Mutating a minibinder against glutamyl-tRNA synthetase

The target is glutamyl-tRNA synthetase from Mycoplasmatota.

Target sequence: MTVNFKSNFVQNGNDFEVAFKAPLLQEDEFEGAKVIEFIDPERKIVNRFEFGEKEILIIAGPSSIQLVLDETVDNEYPVEGKFMPIVTFMKEYNKEENLFEFKYELLSTRGDEIGKFHITISIEE

Starting binder: NEEEQRAIRRIYLILSRLYGEFRGNMEFARRLARRLYRELRRRGFSFSEFSRNSEARERILEILRERGIDPEEEYREWLARN

Computed backbone of the complex, before any changes:
């Protein structure tokens, strides 16, 4: 099975796109969330997504992010061996059997926008 | 139940932030997350604080210290057995 990953994001006023296909390494369930894993071909690290009803966990390399639909969530970002506080806010989340689409913002602790992300993940045979 | 499930997923997320090597092995990290959940529940920790990662992290670190749990060492031992 193949994972189709696409991320469109804006940081510091610049638009970026990351898109790739990767083999599905694992599909599972953990504590009520659907779990998928695949390797990012550029960074060669495992990306794990845990899709709950209104919550997404993203675990990729040193980054571990919690997103909750329509909620601001305090998160931490690893920088040079320390954790810097950041805030997430997930604006949209569409979950289907083999298609996950979501949009979220990264904010400073003062509420200043750091970035906006639109991610689409699909699984095909 | 859903509250328990969300709490365990949250603990797992915090562990993945603290110990990067767990990110590639869900079985060990999930087991540890369930163990920590039981300790937090026994001590009366409220999971209504899911949006406040720093407090949850501090409580997890407290339990690890008090129980003498070294997650990296336990993971290496788990790998050696499996």
């Amino acid at each position: 099975m193949t994972v189709n990953f696409k991320s469109n994001f804006v940081q510091n006023g610049n638009d970026f796109e990351v898109a790739f296909k990767a083999p599905l390494l694992q599909e599972d369930e953990f504590e009520g969330a659907k779990v998928i894993e695949f390797i990012d071909p550029e960074r060669k690290i495992v990306n794990r997504f845990e899709f709950g009803e209104k919550e997404i966990l993203i675990i990729a390399g040193p980054s571990s992010i919690q997103l909750v639909l329509d909620e601001t969530v305090d998160n931490e970002y690893p920088v040079e061996g320390k954790f810097m506080p950041i805030v997430t806010f997930m604006k949209e989340y569409n979950k289907e059997e083999n298609l996950f689409e979501f949009k979220y913002e990264l904010l400073s602790t003062r509420g200043d926008e750091i970035g906006k992300f639109h991610i689409t993940i699909s699984i095909e045979e | 139940n859903e509250e328990e499930q969300r709490a365990i997923r949250r603990i797992y997320l915090i562990l993945s932030r603290l110990y990067g090597e767990f990110r590639g092995n869900m079985e060990f990290a999930r087991r540890l997350a369930r163990r920590l959940y039981r300790e937090l529940r026994r001590r009366g920790f409220s999971f209504s604080e899911f949006s406040r990662n720093s407090e949850a992290r501090e409580r997890i670190l407290e339990i690890l210290r008090e129980r003498g749990i070294d997650p990296e060492e336990e993971y290496r031992e788990w790998l050696a057995r499996n």

All structures and effects on binding here are computed, not measured.

M26→Y, in the binder's helix 2, gives a large predicted gain. Methionine lies against target V35 and R48; tyrosine keeps R48, meets F30 and hydrogen-bonds to Q26 and D28. A ring with a polar tip plausibly suits this mixed patch, though helix 1 contacts also change, and binder E2 no longer sits near the like-charged target E53. This mutant becomes the reference, the design on which further mutations are made.

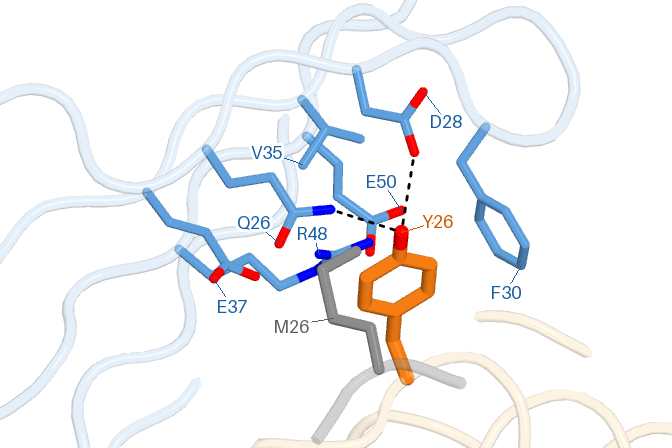
M26→Y, with the old side chain gray, the new one orange and target residues blue, including Q26, D28, F30 and R48. In every panel, a dashed line is a polar contact in that particular model; the text follows the consensus of the predictions, so the two can differ.

With R6→E in helix 1, predicted affinity falls sharply. The arginine rests on target V68 and forms a salt bridge with E71, whereas the mutant cannot be placed reliably. An acid facing E71 would probably be repelled. R6 stays.

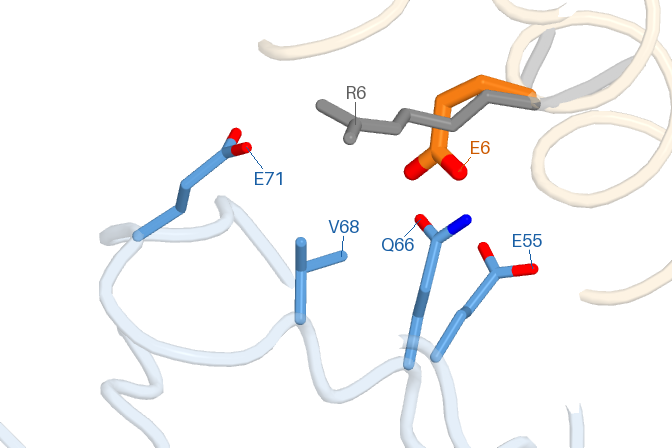
R6→E, overlaid on the earlier pose, near target E55, Q66, V68 and E71.

L18→E, also in helix 1, is predicted to be very harmful. Leucine touches target F83, but glutamate finds no lasting partner, and binder L13 and S16 lose hydrogen bonds to target S64. A charge likely fits poorly beside the aromatic ring, and leucine is retained.

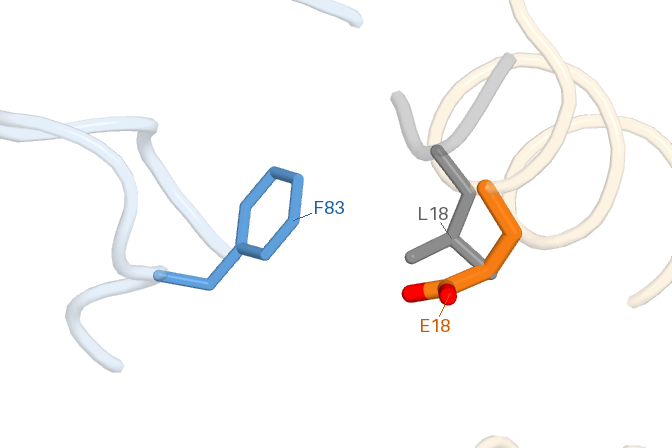
L18→E beside target F83.

Combining R17→Y in helix 1 with R57→E in helix 4 makes the modelled interaction much weaker. In the reference, R17 hydrogen-bonds to target S64, N75 and the E76 backbone, while R57 pairs with the charge of E76. The mutant has no dependable pose and is dropped. Repulsion from E76 is plausible, but the two mutations cannot be separated.

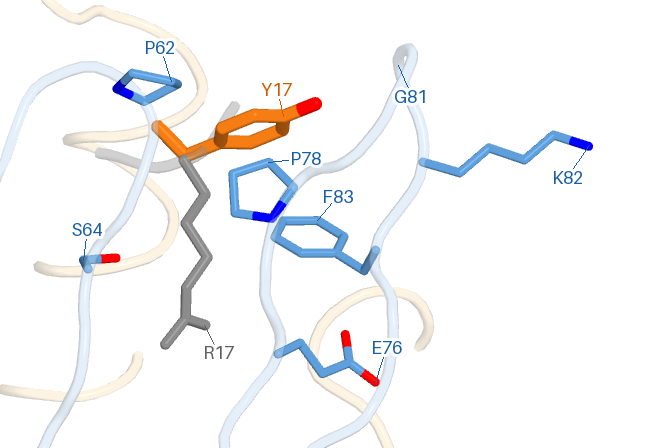
R17→Y among target P62, S64, E76 and F83.

S16→T in helix 1 is predicted to bind more tightly. Both side chains hydrogen-bond to target S64. The new contacts arise elsewhere: binder R52 forms a salt bridge with target D74 and touches T109, and binder N53 hydrogen-bonds to D74. The added methyl may adjust how the binder sits. T16 is carried forward.

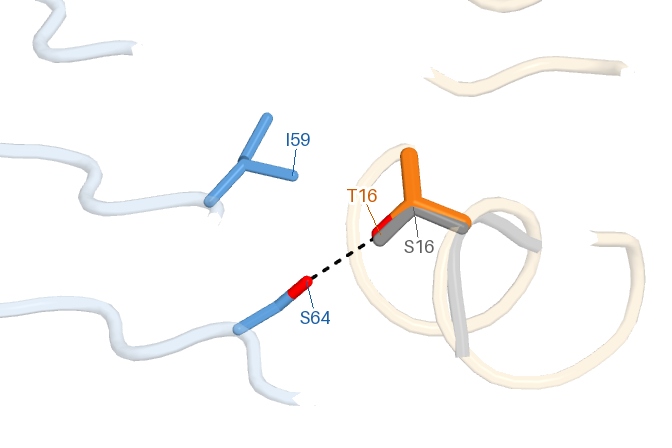
S16→T with target I59 and S64.

Predicted affinity increases with I63→S in helix 4. Neither residue has a steady contact with the target, so the effect appears indirect. Binder R10 gains a hydrogen bond to target N75 and binder T16 settles against target I59, while two hydrogen bonds to target S64 disappear. This is the new reference.

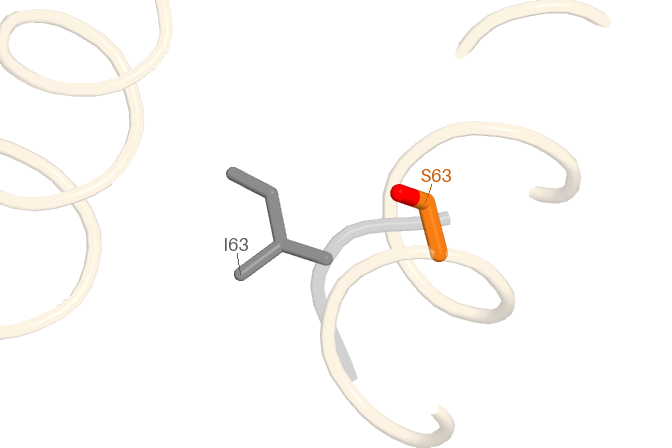
I63→S, with the old binder overlaid on the new pose and no target residue close enough to draw.

R52→V in helix 3 brings a large predicted loss. The salt bridge to target D74 goes, and valine instead lies against target Q66, bonding to it through the backbone. The binder shifts, and its R6 leaves target V68 and E71. R52, which is kept, may help hold the overall orientation.

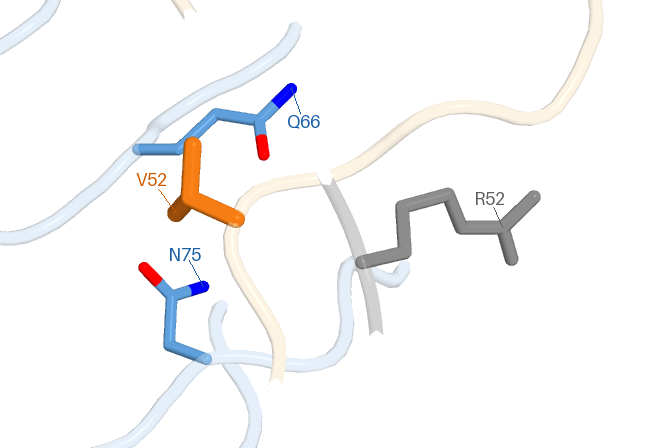
R52→V near target Q66 and N75, with the old binder overlaid on the new pose.

The helix 4 mutant S54→R is predicted to bind more weakly and is set aside. Serine only grazes target E76, and arginine makes no persistent contact, although binder R10 gains a hydrogen bond to the target D74 backbone. These contacts do not explain the loss.

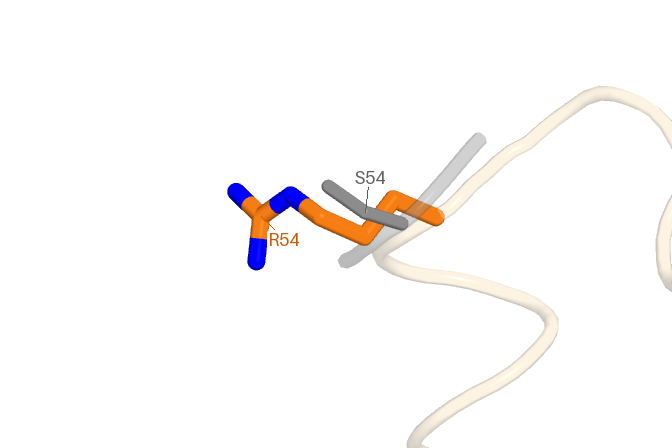
S54→R, with no target residue near enough to show.

R34→L in helix 2 weakens the modelled interaction. Arginine forms a salt bridge with target E31, and the shorter, uncharged leucine offers nothing in its place. The missing charge pair is the likely cost, and the reference stands.

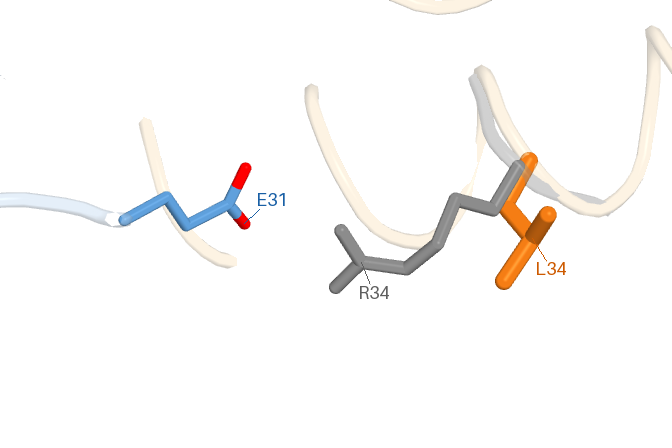
R34→L beside target E31.

For R57→L in helix 4, the result is a predicted loss. Leucine gives up the salt bridge to target E76 without finding another partner, and binder R52 also loses its bridge to target D74. This acidic stretch seems to favor positive partners, and R57 remains.

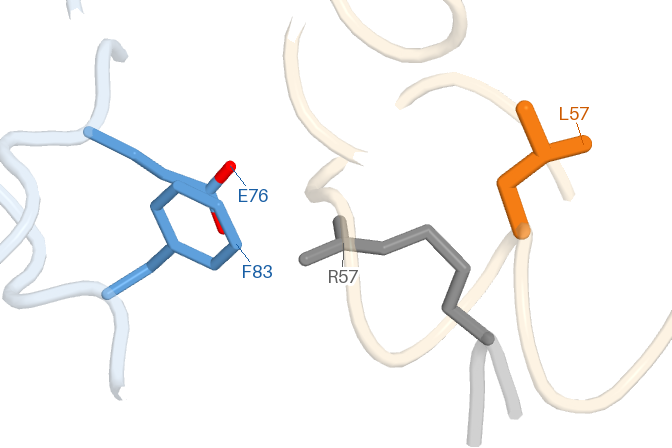
R57→L with target E76 and F83.

R52→K in helix 3 lowers predicted affinity. Lysine preserves both the packing and the salt bridge at target D74, while binder R10 switches its hydrogen bond from target N75 to Q66. Arginine's longer reach or broader charged head may matter, though the contacts do not settle this. The reference keeps arginine.

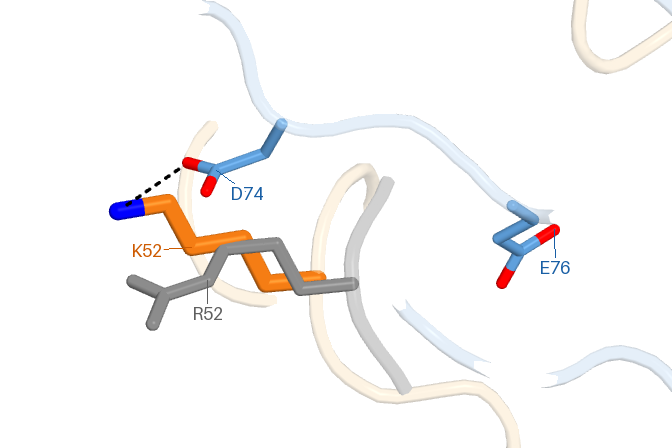
R52→K near target D74 and E76.

R30→N in helix 2 is predicted to be harmful and is not adopted. Both residues lie against target F30 and E31, but arginine forms salt bridges with E31 and E50, where asparagine only hydrogen-bonds to E31. A short neutral amide probably cannot serve both acids.

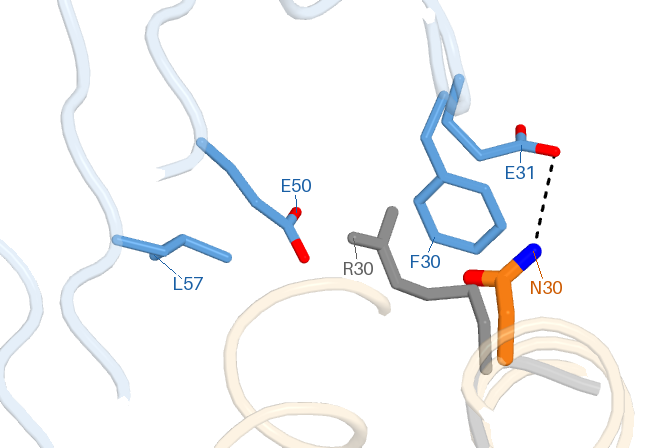
R30→N among target F30, E31, E50 and L57.

The modelled interaction gets much weaker with R6→Y in helix 1. Contact with target V68 and the bridge to E71 give way to glancing touches on E55, Q66 and V73. Binder L13 and T16 also lose some packing. As with glutamate here, losing the positive charge is a likely cause, and R6 is retained.

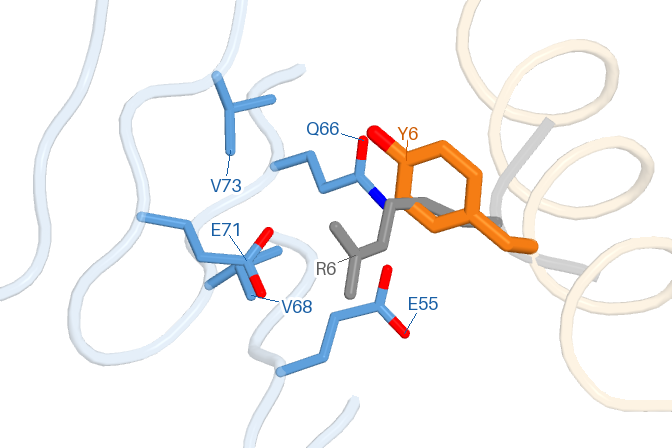
R6→Y with target E55, Q66, V68, E71 and V73.

R9→L in helix 1, together with N53→R in a loop, produces a large predicted loss. Leucine still touches target L57 but cannot reproduce arginine's salt bridge to E55. Binder position 53 has no stable contact before or after. The broken bridge is a plausible cause, but neither mutation is tested alone, and both are discarded.

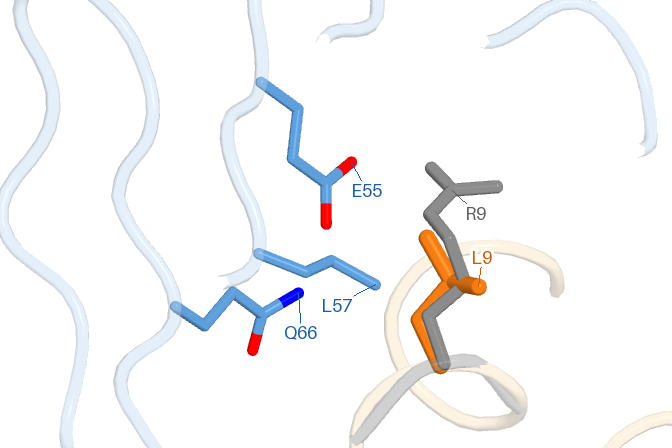
R9→L near target E55, L57 and Q66.

The helix 1 pair T16→I and R17→I is predicted to be helpful. Binder position 16 stays against target I59. At 17, isoleucine surrenders arginine's hydrogen bond to target S64 and salt bridge to E76, and nestles against P62, S63, S64 and F83. Nonpolar packing may compensate for the lost polar bonds, though neither mutation can be credited alone. Both enter the reference.

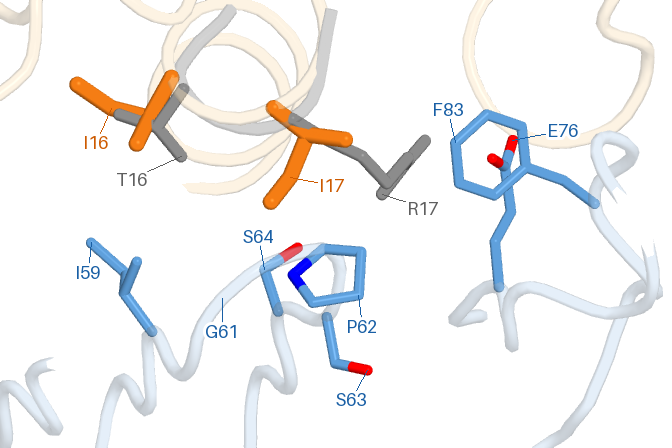
T16→I and R17→I among target I59, P62, S63, S64, E76 and F83.

Predicted affinity decreases with Y26→A in helix 2. Tyrosine leans on target F30 and R48, which alanine scarcely reaches. Together with the earlier methionine result, this suggests that the patch favors a broad aromatic side chain. Y26 stays.

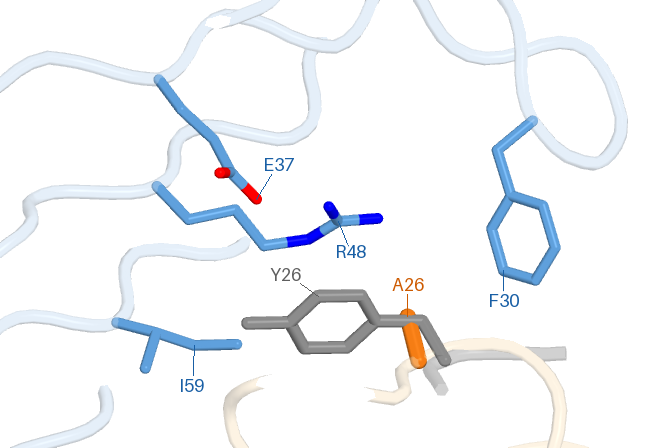
Y26→A with target F30, E37, R48 and I59.

R57→H in helix 4 is predicted to bind far more weakly and is not kept. Histidine hydrogen-bonds to target E76 and touches F83, but arginine's salt bridge is gone. Histidine is mostly uncharged at neutral pH, and apparently even a new bridge from binder R10 to target E76 does not compensate.

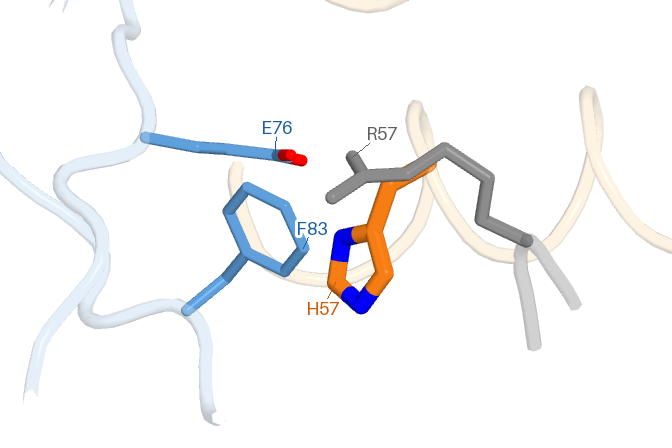
R57→H beside target E76 and F83.

I17→Q in helix 1 is predicted to be harmless, with essentially no change. Glutamine keeps contact with target S64 and F83, and trades packing on P62 and S63 for hydrogen bonds to S64. The site seems to accept either chemistry. The reference retains I17.

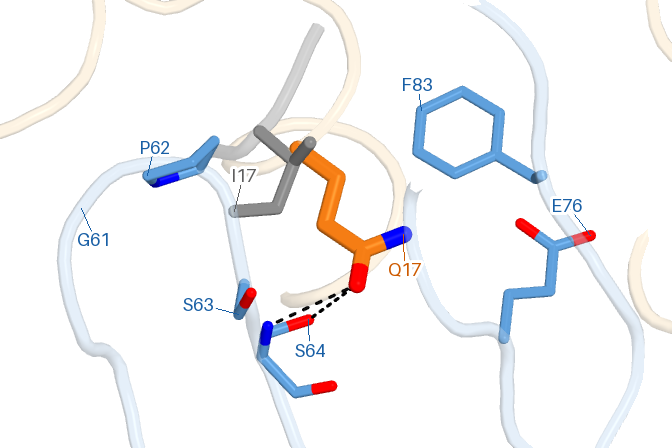
I17→Q among target P62, S63, S64 and F83.

With R57→Y in helix 4, predicted affinity drops steeply and the reference is unchanged. Tyrosine lies against target E76 and F83 without a salt bridge, and binder R52 loses hold of target D74. As with leucine and histidine, the missing positive charge is a likely factor, though it does not explain why the rings fare worse than leucine.

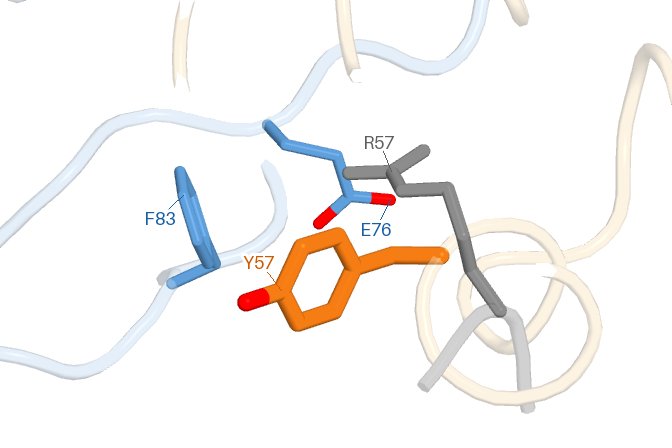
R57→Y near target E76 and F83, with the old binder overlaid on the new pose.

The best design carries S16→I, R17→I, M26→Y and I63→S. It shows a large predicted gain over the start, and its interface is modelled with confidence.

Final binder: NEEEQRAIRRIYLILIILYGEFRGNYEFARRLARRLYRELRRRGFSFSEFSRNSEARERILESLRERGIDPEEEYREWLARN

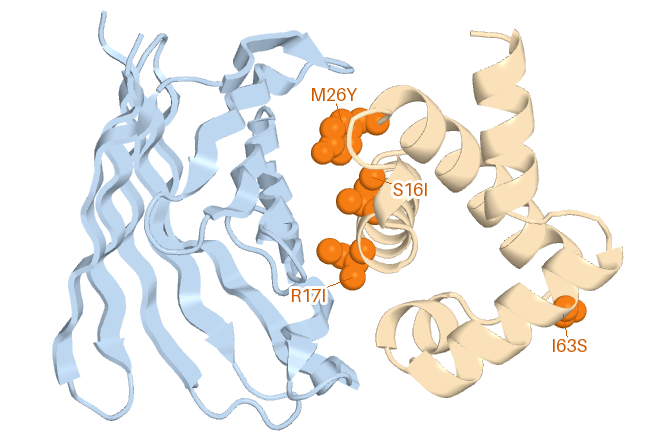
The final complex, with the target pale blue, the binder pale orange and side chains that differ from the start as orange spheres.

The predictions favor a binder that packs against the target's strands and meets the surrounding acids with arginines. Binder R6 pairs with target E71, R9 with E55, R30 with E31 and E50, R34 with E31, R52 with D74 and R57 with E76. For packing, they favor tyrosine at binder position 26, against target F30 and R48, and leucine over glutamate at 18. Binder L13 and I16 cover target I59, while position 17 takes isoleucine or glutamine. Binder R10, Y12 and R23 add hydrogen bonds, though their importance is untested, and serine is preferred to isoleucine at binder position 63, away from the target.

The predictions argue against neutralizing or reversing the salt-bridging arginines, even when the replacement makes contacts of its own. Positive charge alone is not enough either: lysine at binder position 52 and an unpaired arginine at 54 both bring predicted losses.